# Antibody Fv design against ribosomal protein uL29

The target is bacterial uL29, a protein of the large ribosomal subunit.

Target sequence: MDMTEIRQFNIEELLSKLKETRKEHMDLRFKKASMQLSDTTQIKKIKKDIARLETRLTELRFLKGDNDDASK

The binder is an antibody Fv, numbered sequentially along each chain.

Starting design: VH: EVQLVESGGGLVQPGGSLRLSCATSGYTSGSYSIHWVRQAPGKGLEWVASINTGSGTTNYNQRFKGRFTISLDKSKRTAYLQMNSLRAEDTAVYYCASSVFRVLDYWGQGTLVTVSS VL: DIQMTQSPSSLSASVGDRVTITCRASQSVKRPLVDYLHWYQQKPGKAPKVLISYADMLASGVPSRFSGSGSGTDFTLTISSLQPEDFATYYCQHTKSTPWTFGQGTKVEIK

Backbone model:
């Protein structure tokens, strides 16, 4: 998942995607622990995706203040 | 650094009026919402009202509708809470707080309103 | 309106204890994929501060001994090893829809 894709998400989409990606990370770690994962570079890739999503979320929430009207 | 500073609290008679101010600073761009949350002595937190600094959209806890009005001076980045027909049960510390996306991320120090004969 | 009920209303604990506080919403606070449930800490004479947002996301500067879990209507705040500075009142809050409402609070006291 690249930054071009991540920059398209609004805050709610980022939060949802982050939950999905963290769940996928746990699933990959389970597969590795049970010796069912043949390509362990997927764990490193998913960790990078999580870090990028977290960074973008921080940018939108705390540094810029730019988002949808949360009152609705 | 985001800062919120309340002012305007004090002692007021029942039936009286008071206007609270919440000055905000530290947001660089975009819209955020300013909220009023109150806490009666020894009691929990109660959300009162909000205003979005971008759209101007207001929301009220219906418990206070008709007596309390939230407004915004965009040029001063300051929200106001006009409180009319005050009652003893309105005695509380009134906090302002700010949100970007549905979380009260920053809070002011609070201002005390005492409604008493 | 969505009512938030915390349990317990108060507790006494010792430094080092594991503390669990629950929050139950009268309706789901998920919209559509995100739980709009937050936890705040308030010390006497001070304003609340955000501790956890969206059920499980730790706010900046908050120690990792704090964690949140749950989804939909049932949520839990956990302090894995209570510290002296954690004696405070804790509130859950939903922000799914207006009015935004808080739980009644849970006071954590020194045993």
């Amino acid at each position: 998942m690249d930054m071009t894709e991540i920059r398209q998400f609004n805050i709610e989409e980022l939060l949802s995607k982050l939950k999905e990606t963290r769940k996928e990370h746990m699933d990959l770690r389970f597969k590795k622990a049970s010796m069912q994962l043949s390509d362990t570079t997927q764990i490193k890739k998913i960790k990078k995706d999580i870090a990028r999503l977290e960074t973008r979320l921080t940018e939108l929430r705390f540094l810029k203040g730019d988002n949808d009207d949360a009152s609705k | 650094e985001v800062q919120l500073v309340e002012s305007g609290g004090g002692l007021v008679q029942p039936g009286g009026s008071l206007r609270l101010s919440c000055a905000t600073s530290g947001y660089t761009s975009g819209s955020y919402s300013i909220h009023w949350v109150r806490q009666a002595p020894g009691k929990g937190l109660e959300w009162v009202a909000s205003i979005n600094t971008g759209s101007g959209t207001t929301n009220y806890n219906q418990r206070f509708k008709g007596r309390f009005t939230i407004s915004l001076d965009k040029s001063k980045r300051t929200a106001y809470l006009q409180m009319n027909s005050l009652r003893a049960e309105d005695t509380a510390v009134y906090y302002c707080a700010s949100s970007v996306f549905r979380v009260l991320d920053y809070w002011g120090q609070g201002t005390l309103v005492t409604v008493s004969s | 309106d969505i009512q938030m009920t915390q349990s317990p209303s108060s507790l006494s604990a010792s430094v080092g204890d594991r503390v669990t506080i629950t929050c139950r919403a009268s309706q789901s606070v998920k919209r559509p994929l995100v739980d709009y449930l937050h936890w705040y800490q308030q010390k006497p004479g001070k304003a609340p501060k955000v501790l956890i947002s969206y059920a499980d996301m730790l706010a900046s500067g908050v120690p990792s001994r704090f964690s949140g879990s749950g989804s939909g209507t049932d949520f839990t705040l956990t302090i894995s090893s209570l510290q002296p500075e954690d004696f405070a009142t804790y509130y859950c809050q939903h922000t799914k829809s207006t009015p935004w409402t808080f739980g009644q609070g849970t006071k954590v006291e020194i045993k």

The site spans two helical stretches of the target, Ile11 to Glu20 and Leu57 to Phe62, and the loop beyond. All structures and binding outcomes here are computed, and none has been measured. Each trial applies one or more swaps to the incumbent, the best design so far.

## Heavy p.Asp105Glu

Heavy Asp105 in CDR-H3 forms a salt bridge with target Arg61 and rests against Phe62. The swap likely makes the binder tighter than the starting design, and it is kept. Glu105 holds the bridge but leaves Phe62, while heavy Ser31, Ser33 and Val100 gain contacts with target Asp66 and hydrogen bonds to Gly65 and Ala70 disappear. The longer acid may let the neighbouring loops settle differently.

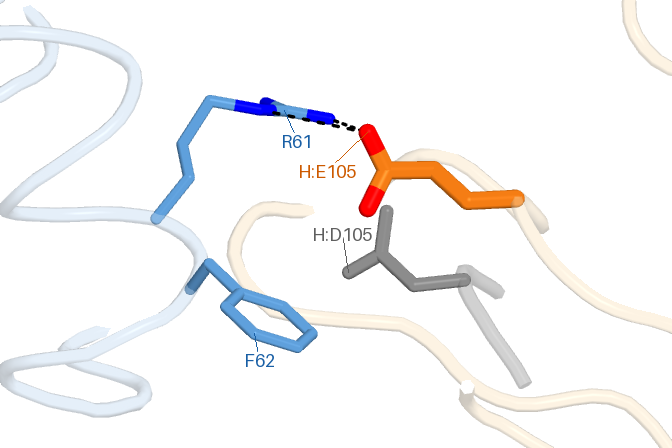
Heavy p.Asp105Glu beside target Arg61 and Phe62, with the old side chain gray, the new one orange and target residues blue. Only one of the repeated predictions is pictured each time, with dashes for its possible hydrogen bonds; the discussion ignores those that don't recur across predictions.

## Heavy p.Phe101Leu / light p.Arg31Tyr

Heavy Phe101 in CDR-H3 packs against target Ile11 and Leu15, and light Arg31 in CDR-L1 grazes Glu12. Adding these swaps should make binding much weaker, so the incumbent stays. No reliable pose emerges. Reduced hydrophobic bulk or the lost positive charge could be responsible.

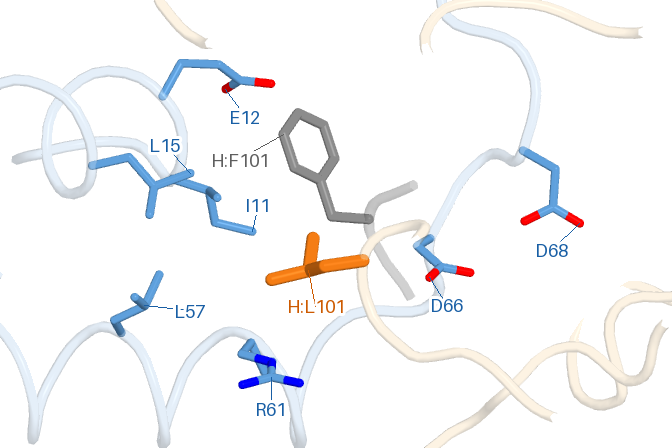
Heavy p.Phe101Leu near target Ile11, Leu15 and Arg61.

## Heavy p.Arg102Phe / light p.Leu33Phe

Heavy Arg102 forms a salt bridge with target Asp68. Light Leu33 lies against Glu12, Glu13 and Ser16, its backbone hydrogen-bonded to Glu12. This variant's predicted binding is far weaker than the incumbent's, and it is dropped. Its placement is uncertain, but two nonpolar rings plausibly suit these acidic surroundings poorly.

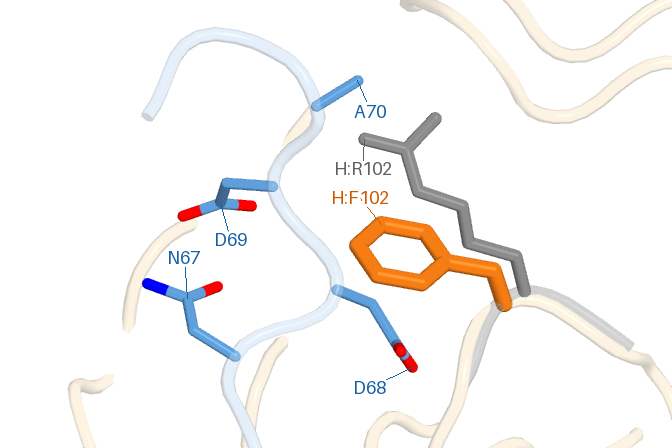
Heavy p.Arg102Phe near target Asp68 and Asp69.

## Heavy p.Ser29Tyr / light p.Asp56Leu

Heavy Ser29 in CDR-H1 hydrogen-bonds to the backbone of target Leu63, and light Asp56 in CDR-L2 pairs with Lys19. The expected effect on affinity is strongly detrimental, and neither swap is kept. The complex cannot be modelled with confidence. Leucine cannot form the salt bridge, and tyrosine may be too large for the serine's place.

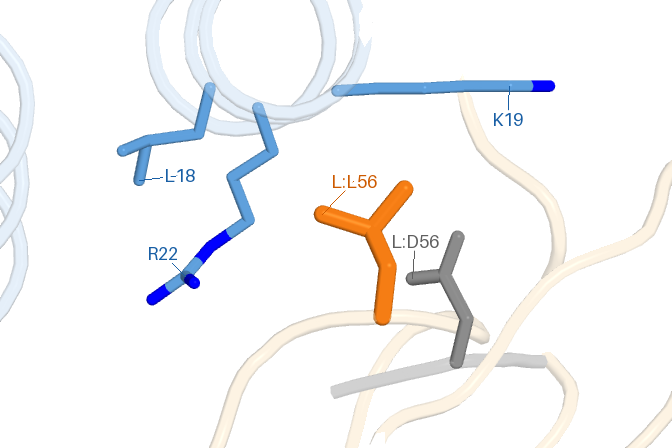
Light p.Asp56Leu near target Lys19 and Arg22.

## Heavy p.Ser33Asp / light p.Tyr36Arg

Heavy Ser33 hydrogen-bonds to target Asp66, while light Tyr36 only brushes Glu12. In models of the complex, the variant binds far less favorably than the incumbent and is discarded. It has no dependable pose. Asp33 could repel Asp66, and arginine, though opposite in charge to Glu12, may not replace the tyrosine ring.

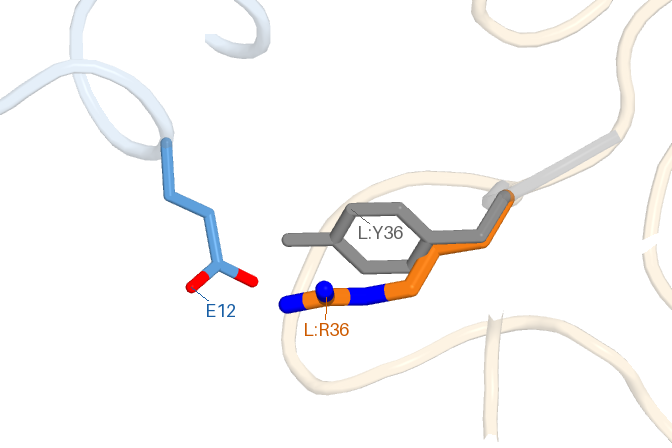
Light p.Tyr36Arg near target Glu12, with the variant laid onto the earlier pose.

## Heavy p.Ser33Ala

This swap removes the heavy Ser33 hydroxyl that bonds to target Asp66. It likely makes the binder looser, and serine stays. Ala33 touches Asp68 instead, heavy Ser31 and Val100 lose Asp66, and the bridge from heavy Arg102 to Asp68 breaks. The hydroxyl seems to support a wider network in this pose.

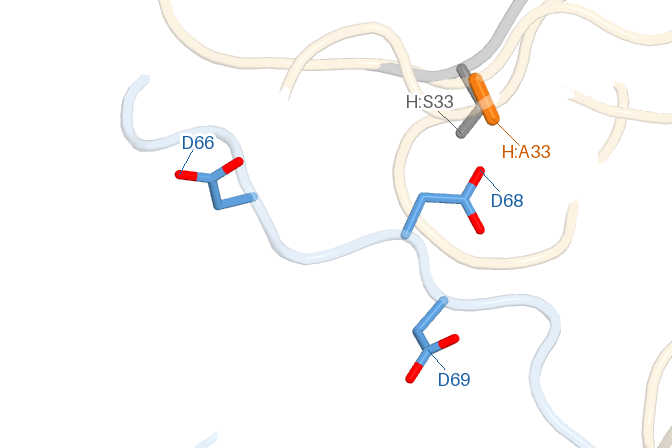
Heavy p.Ser33Ala near target Asp66 and Asp68.

## Light p.Pro32Lys

Light Pro32 in CDR-L1 sits against target Glu12. Adding this swap should make binding tighter, and the variant becomes the incumbent. Lys32 forms a salt bridge with Glu12 and a backbone hydrogen bond to Ser16, and light Arg31 now pairs with Glu12 too. These gains apparently outweigh the loss of light Leu33's bond to Glu12 and of the heavy Ser33 and Val100 contacts with Asp66.

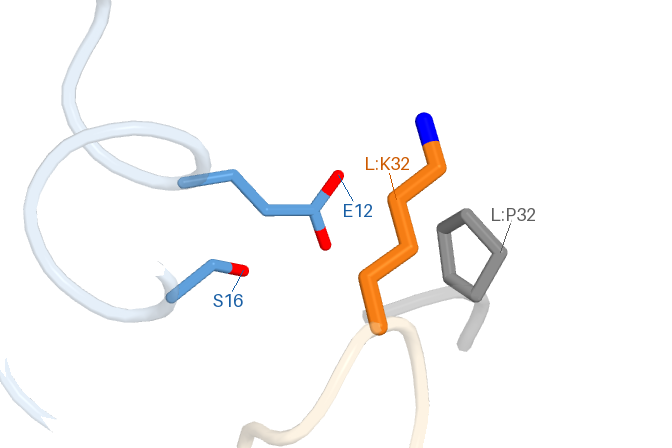
Light p.Pro32Lys beside target Glu12 and Ser16.

## Heavy p.Ser99Asp

Heavy Ser99 in CDR-H3 has no lasting contact with the target. The variant's predicted binding is about on par with the incumbent's, and it is not adopted. Asp99 finds no partner either, which probably explains the tolerance.

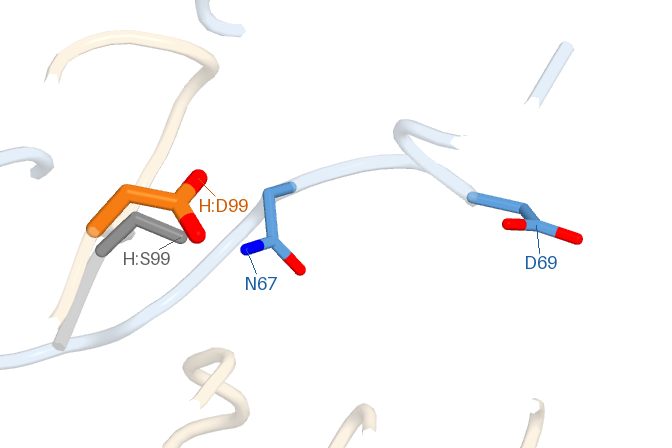
Heavy p.Ser99Asp with target Asn67 and Asp69.

## Heavy p.Phe101Asn

Heavy Phe101 now packs against target Ile11, Glu12, Leu15 and Asp68. The expected effect on affinity is severely detrimental, so phenylalanine remains. No convincing pose is found. A small polar amide presumably cannot cover the hydrophobic patch of Ile11 and Leu15.

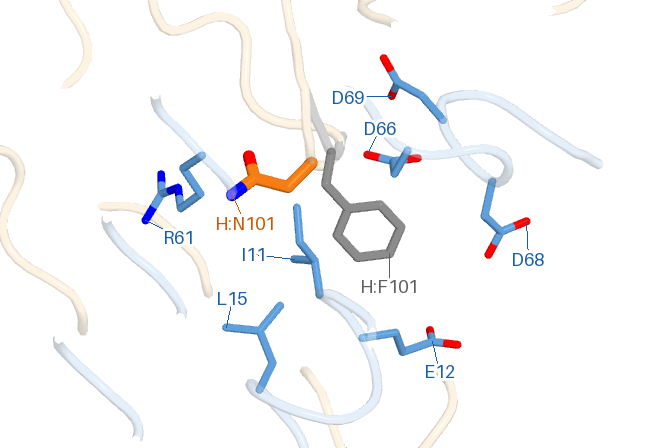
Heavy p.Phe101Asn near target Ile11, Glu12 and Leu15, with the variant laid onto the earlier pose.

## Light p.Tyr36Gly

Light Tyr36 hydrogen-bonds to target Glu12 in the incumbent. The modelled variant binds far less favorably and is set aside. Its pose is unresolved. Glycine gives up both hydroxyl and ring, and may also loosen CDR-L1.

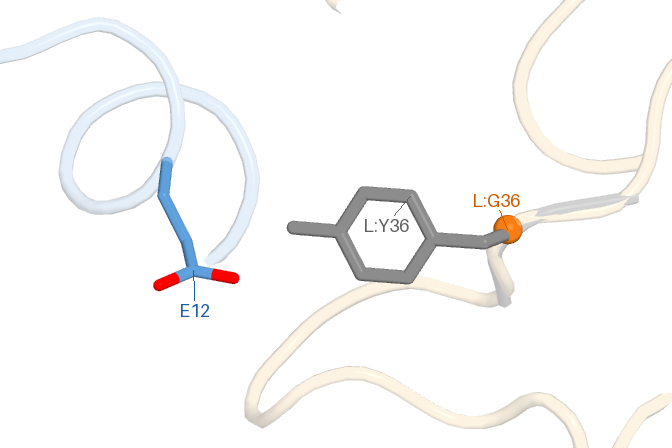
Light p.Tyr36Gly near target Glu12, with the variant laid onto the earlier pose.

## Heavy p.Tyr32His / heavy p.Arg102Gln

Heavy Tyr32 has no stable target contact, while heavy Arg102 pairs with target Asp68. Together the swaps likely make the binder much looser, and the incumbent stands. Neither new residue engages the target, and the pose shifts, separating heavy Ser31 from Asp66, Val100 from Gly65 and Phe101 from Asp68. The lost charge may matter, but its effect is not isolated.

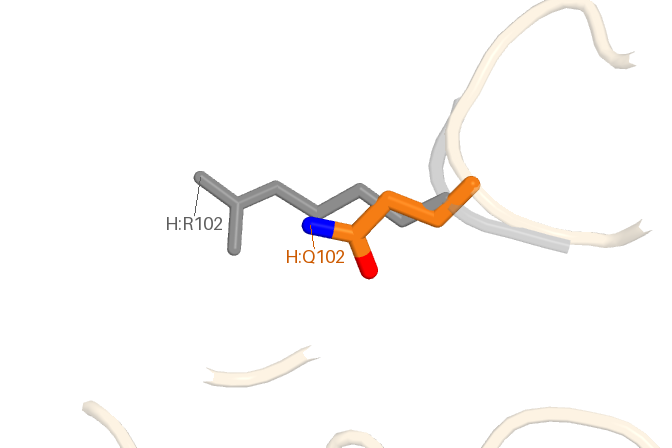
Heavy p.Arg102Gln, with the old binder laid onto the new pose and no target residue close enough to draw.

## Heavy p.Phe101Asn / light p.Leu33Val

Heavy Phe101 covers target Ile11, Glu12, Leu15 and Asp68, and light Leu33 now rests on Glu20. Adding both swaps should make binding far weaker, and they are dropped. No trustworthy pose results. Asn101 alone does similar damage, so little can be learned about Val33.

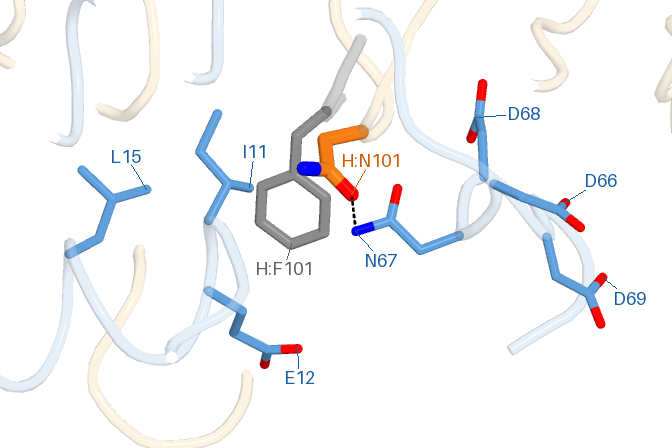
Heavy p.Phe101Asn near target Ile11, Leu15 and Asp68.

## Heavy p.Arg102Gly / heavy p.Val103Ile

Heavy Arg102 bridges to target Asp68, and heavy Val103 lightly touches Arg61. Predicted binding for this variant is much weaker than the incumbent's, so it goes no further. The binder cannot be placed reliably. Glycine removes the charge and may make CDR-H3 too flexible, though isoleucine could contribute to the loss.

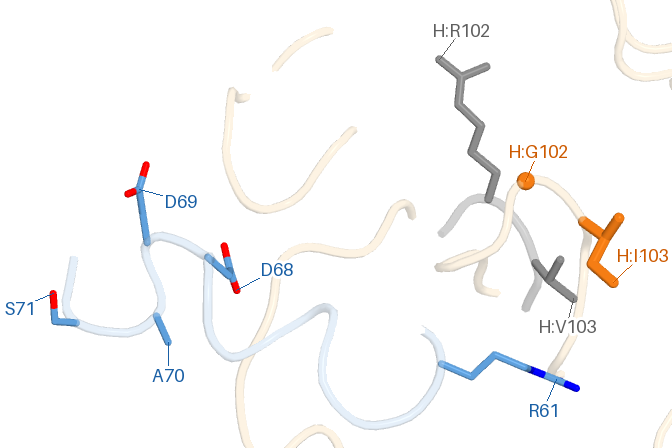
Heavy p.Arg102Gly / heavy p.Val103Ile near target Arg61 and Asp68.

## Heavy p.Phe101Leu

Here leucine alone replaces the heavy Phe101 ring that lies against target Ile11, Glu12, Leu15 and Asp68. The expected effect on affinity is strongly detrimental, and the swap is not kept. Leu101 retains Ile11, touches Arg61 and makes a backbone hydrogen bond to Asp66, but leaves Leu15. Light Lys32 loses its bond to Ser16, despite some new packing nearby. Taken with asparagine, this suggests that the patch needs the ring's breadth as well as its hydrophobicity.

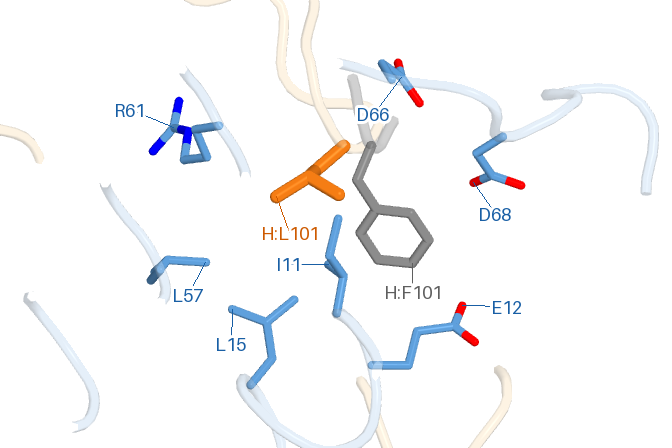
Heavy p.Phe101Leu near target Ile11, Leu15, Arg61 and Asp66.

## Heavy p.Asn52Glu / heavy p.Gly54Asn

In CDR-H2, heavy Asn52 skims target Asp66 and Asp69, and heavy Gly54 makes no steady contact. The modelled variant binds more favorably and becomes the incumbent. Neither new residue holds the target. The pose shifts, and heavy Ser31, Val100 and Phe101 lose their contacts with Asp66, Gly65 and Asp68, respectively. The contacts do not explain the gain, and neither swap can be credited alone.

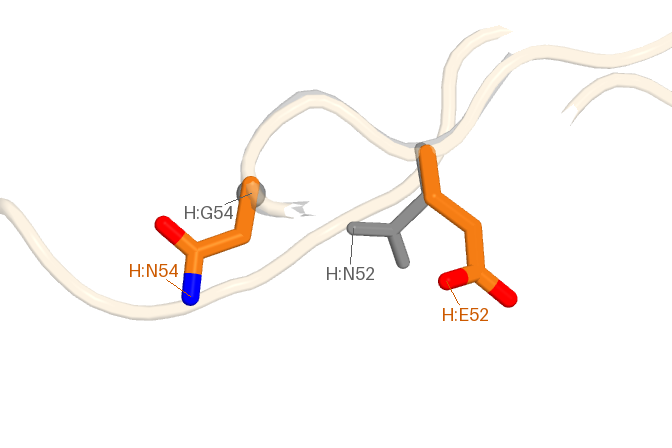
Heavy p.Asn52Glu / heavy p.Gly54Asn, with the old binder laid onto the new pose and no target residue close enough to draw.

## Light p.Asp56Ser

Light Asp56 forms a salt bridge with target Lys19. The swap likely makes the binder looser, so aspartate stays. Ser56 does not engage the target. Light Asp35 takes over the bridge, but light Lys30 now lies near the like-charged Lys19, which may make this a poorer arrangement.

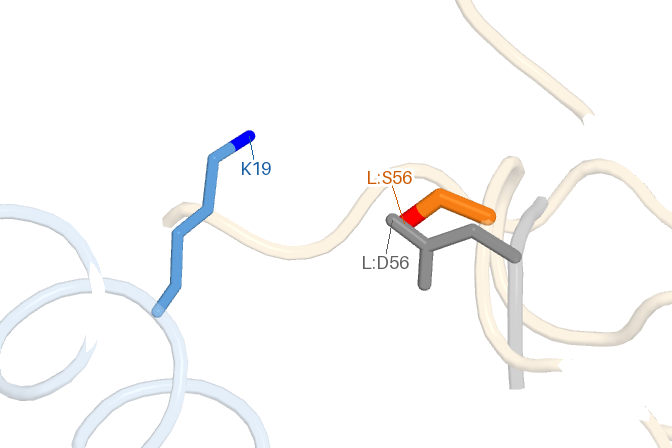
Light p.Asp56Ser beside target Lys19.

## The final design and what the target favors

The best design carries heavy p.Asn52Glu / p.Gly54Asn / p.Asp105Glu and light p.Pro32Lys. It is predicted to bind far better than the start, with moderate confidence in the interface.

Final design: VH: EVQLVESGGGLVQPGGSLRLSCATSGYTSGSYSIHWVRQAPGKGLEWVASIETNSGTTNYNQRFKGRFTISLDKSKRTAYLQMNSLRAEDTAVYYCASSVFRVLEYWGQGTLVTVSS VL: DIQMTQSPSSLSASVGDRVTITCRASQSVKRKLVDYLHWYQQKPGKAPKVLISYADMLASGVPSRFSGSGSGTDFTLTISSLQPEDFATYYCQHTKSTPWTFGQGTKVEIK

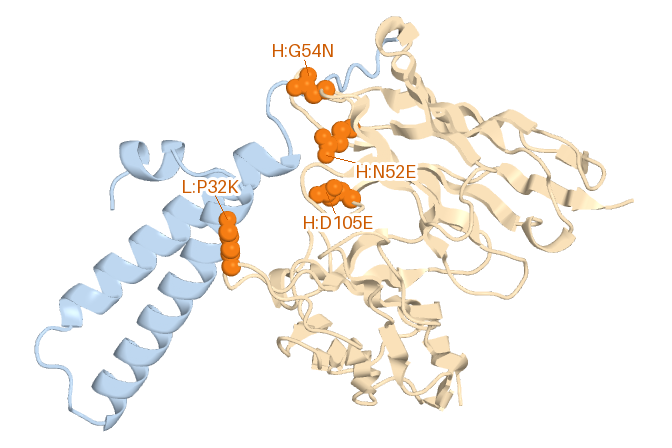
The final complex, with the target pale blue, the binder pale orange and side chains that differ from the start as orange spheres.

The predictions favor a hydrophobic centre flanked by matched charges. Heavy Phe101 covers target Ile11 and Leu15, with light Val34 and Tyr54 also on Leu15 and light Met57 on Leu57. Target Glu12 suits positive side chains at light 31 and 32 and a tyrosine at light 36. Target Lys19 suits an acid at light 56, and Arg61 pairs with heavy 105, where glutamate does better than aspartate.

The predictions argue against a smaller or polar residue at heavy 101, stripping light Tyr36, or neutralizing light Asp56. Heavy Arg102 is worth keeping provisionally: every variant replacing it fares much worse, but each carries a second swap. Contacts with the target's loop from Gly65 onward appear more expendable, since the final design holds mainly the helices.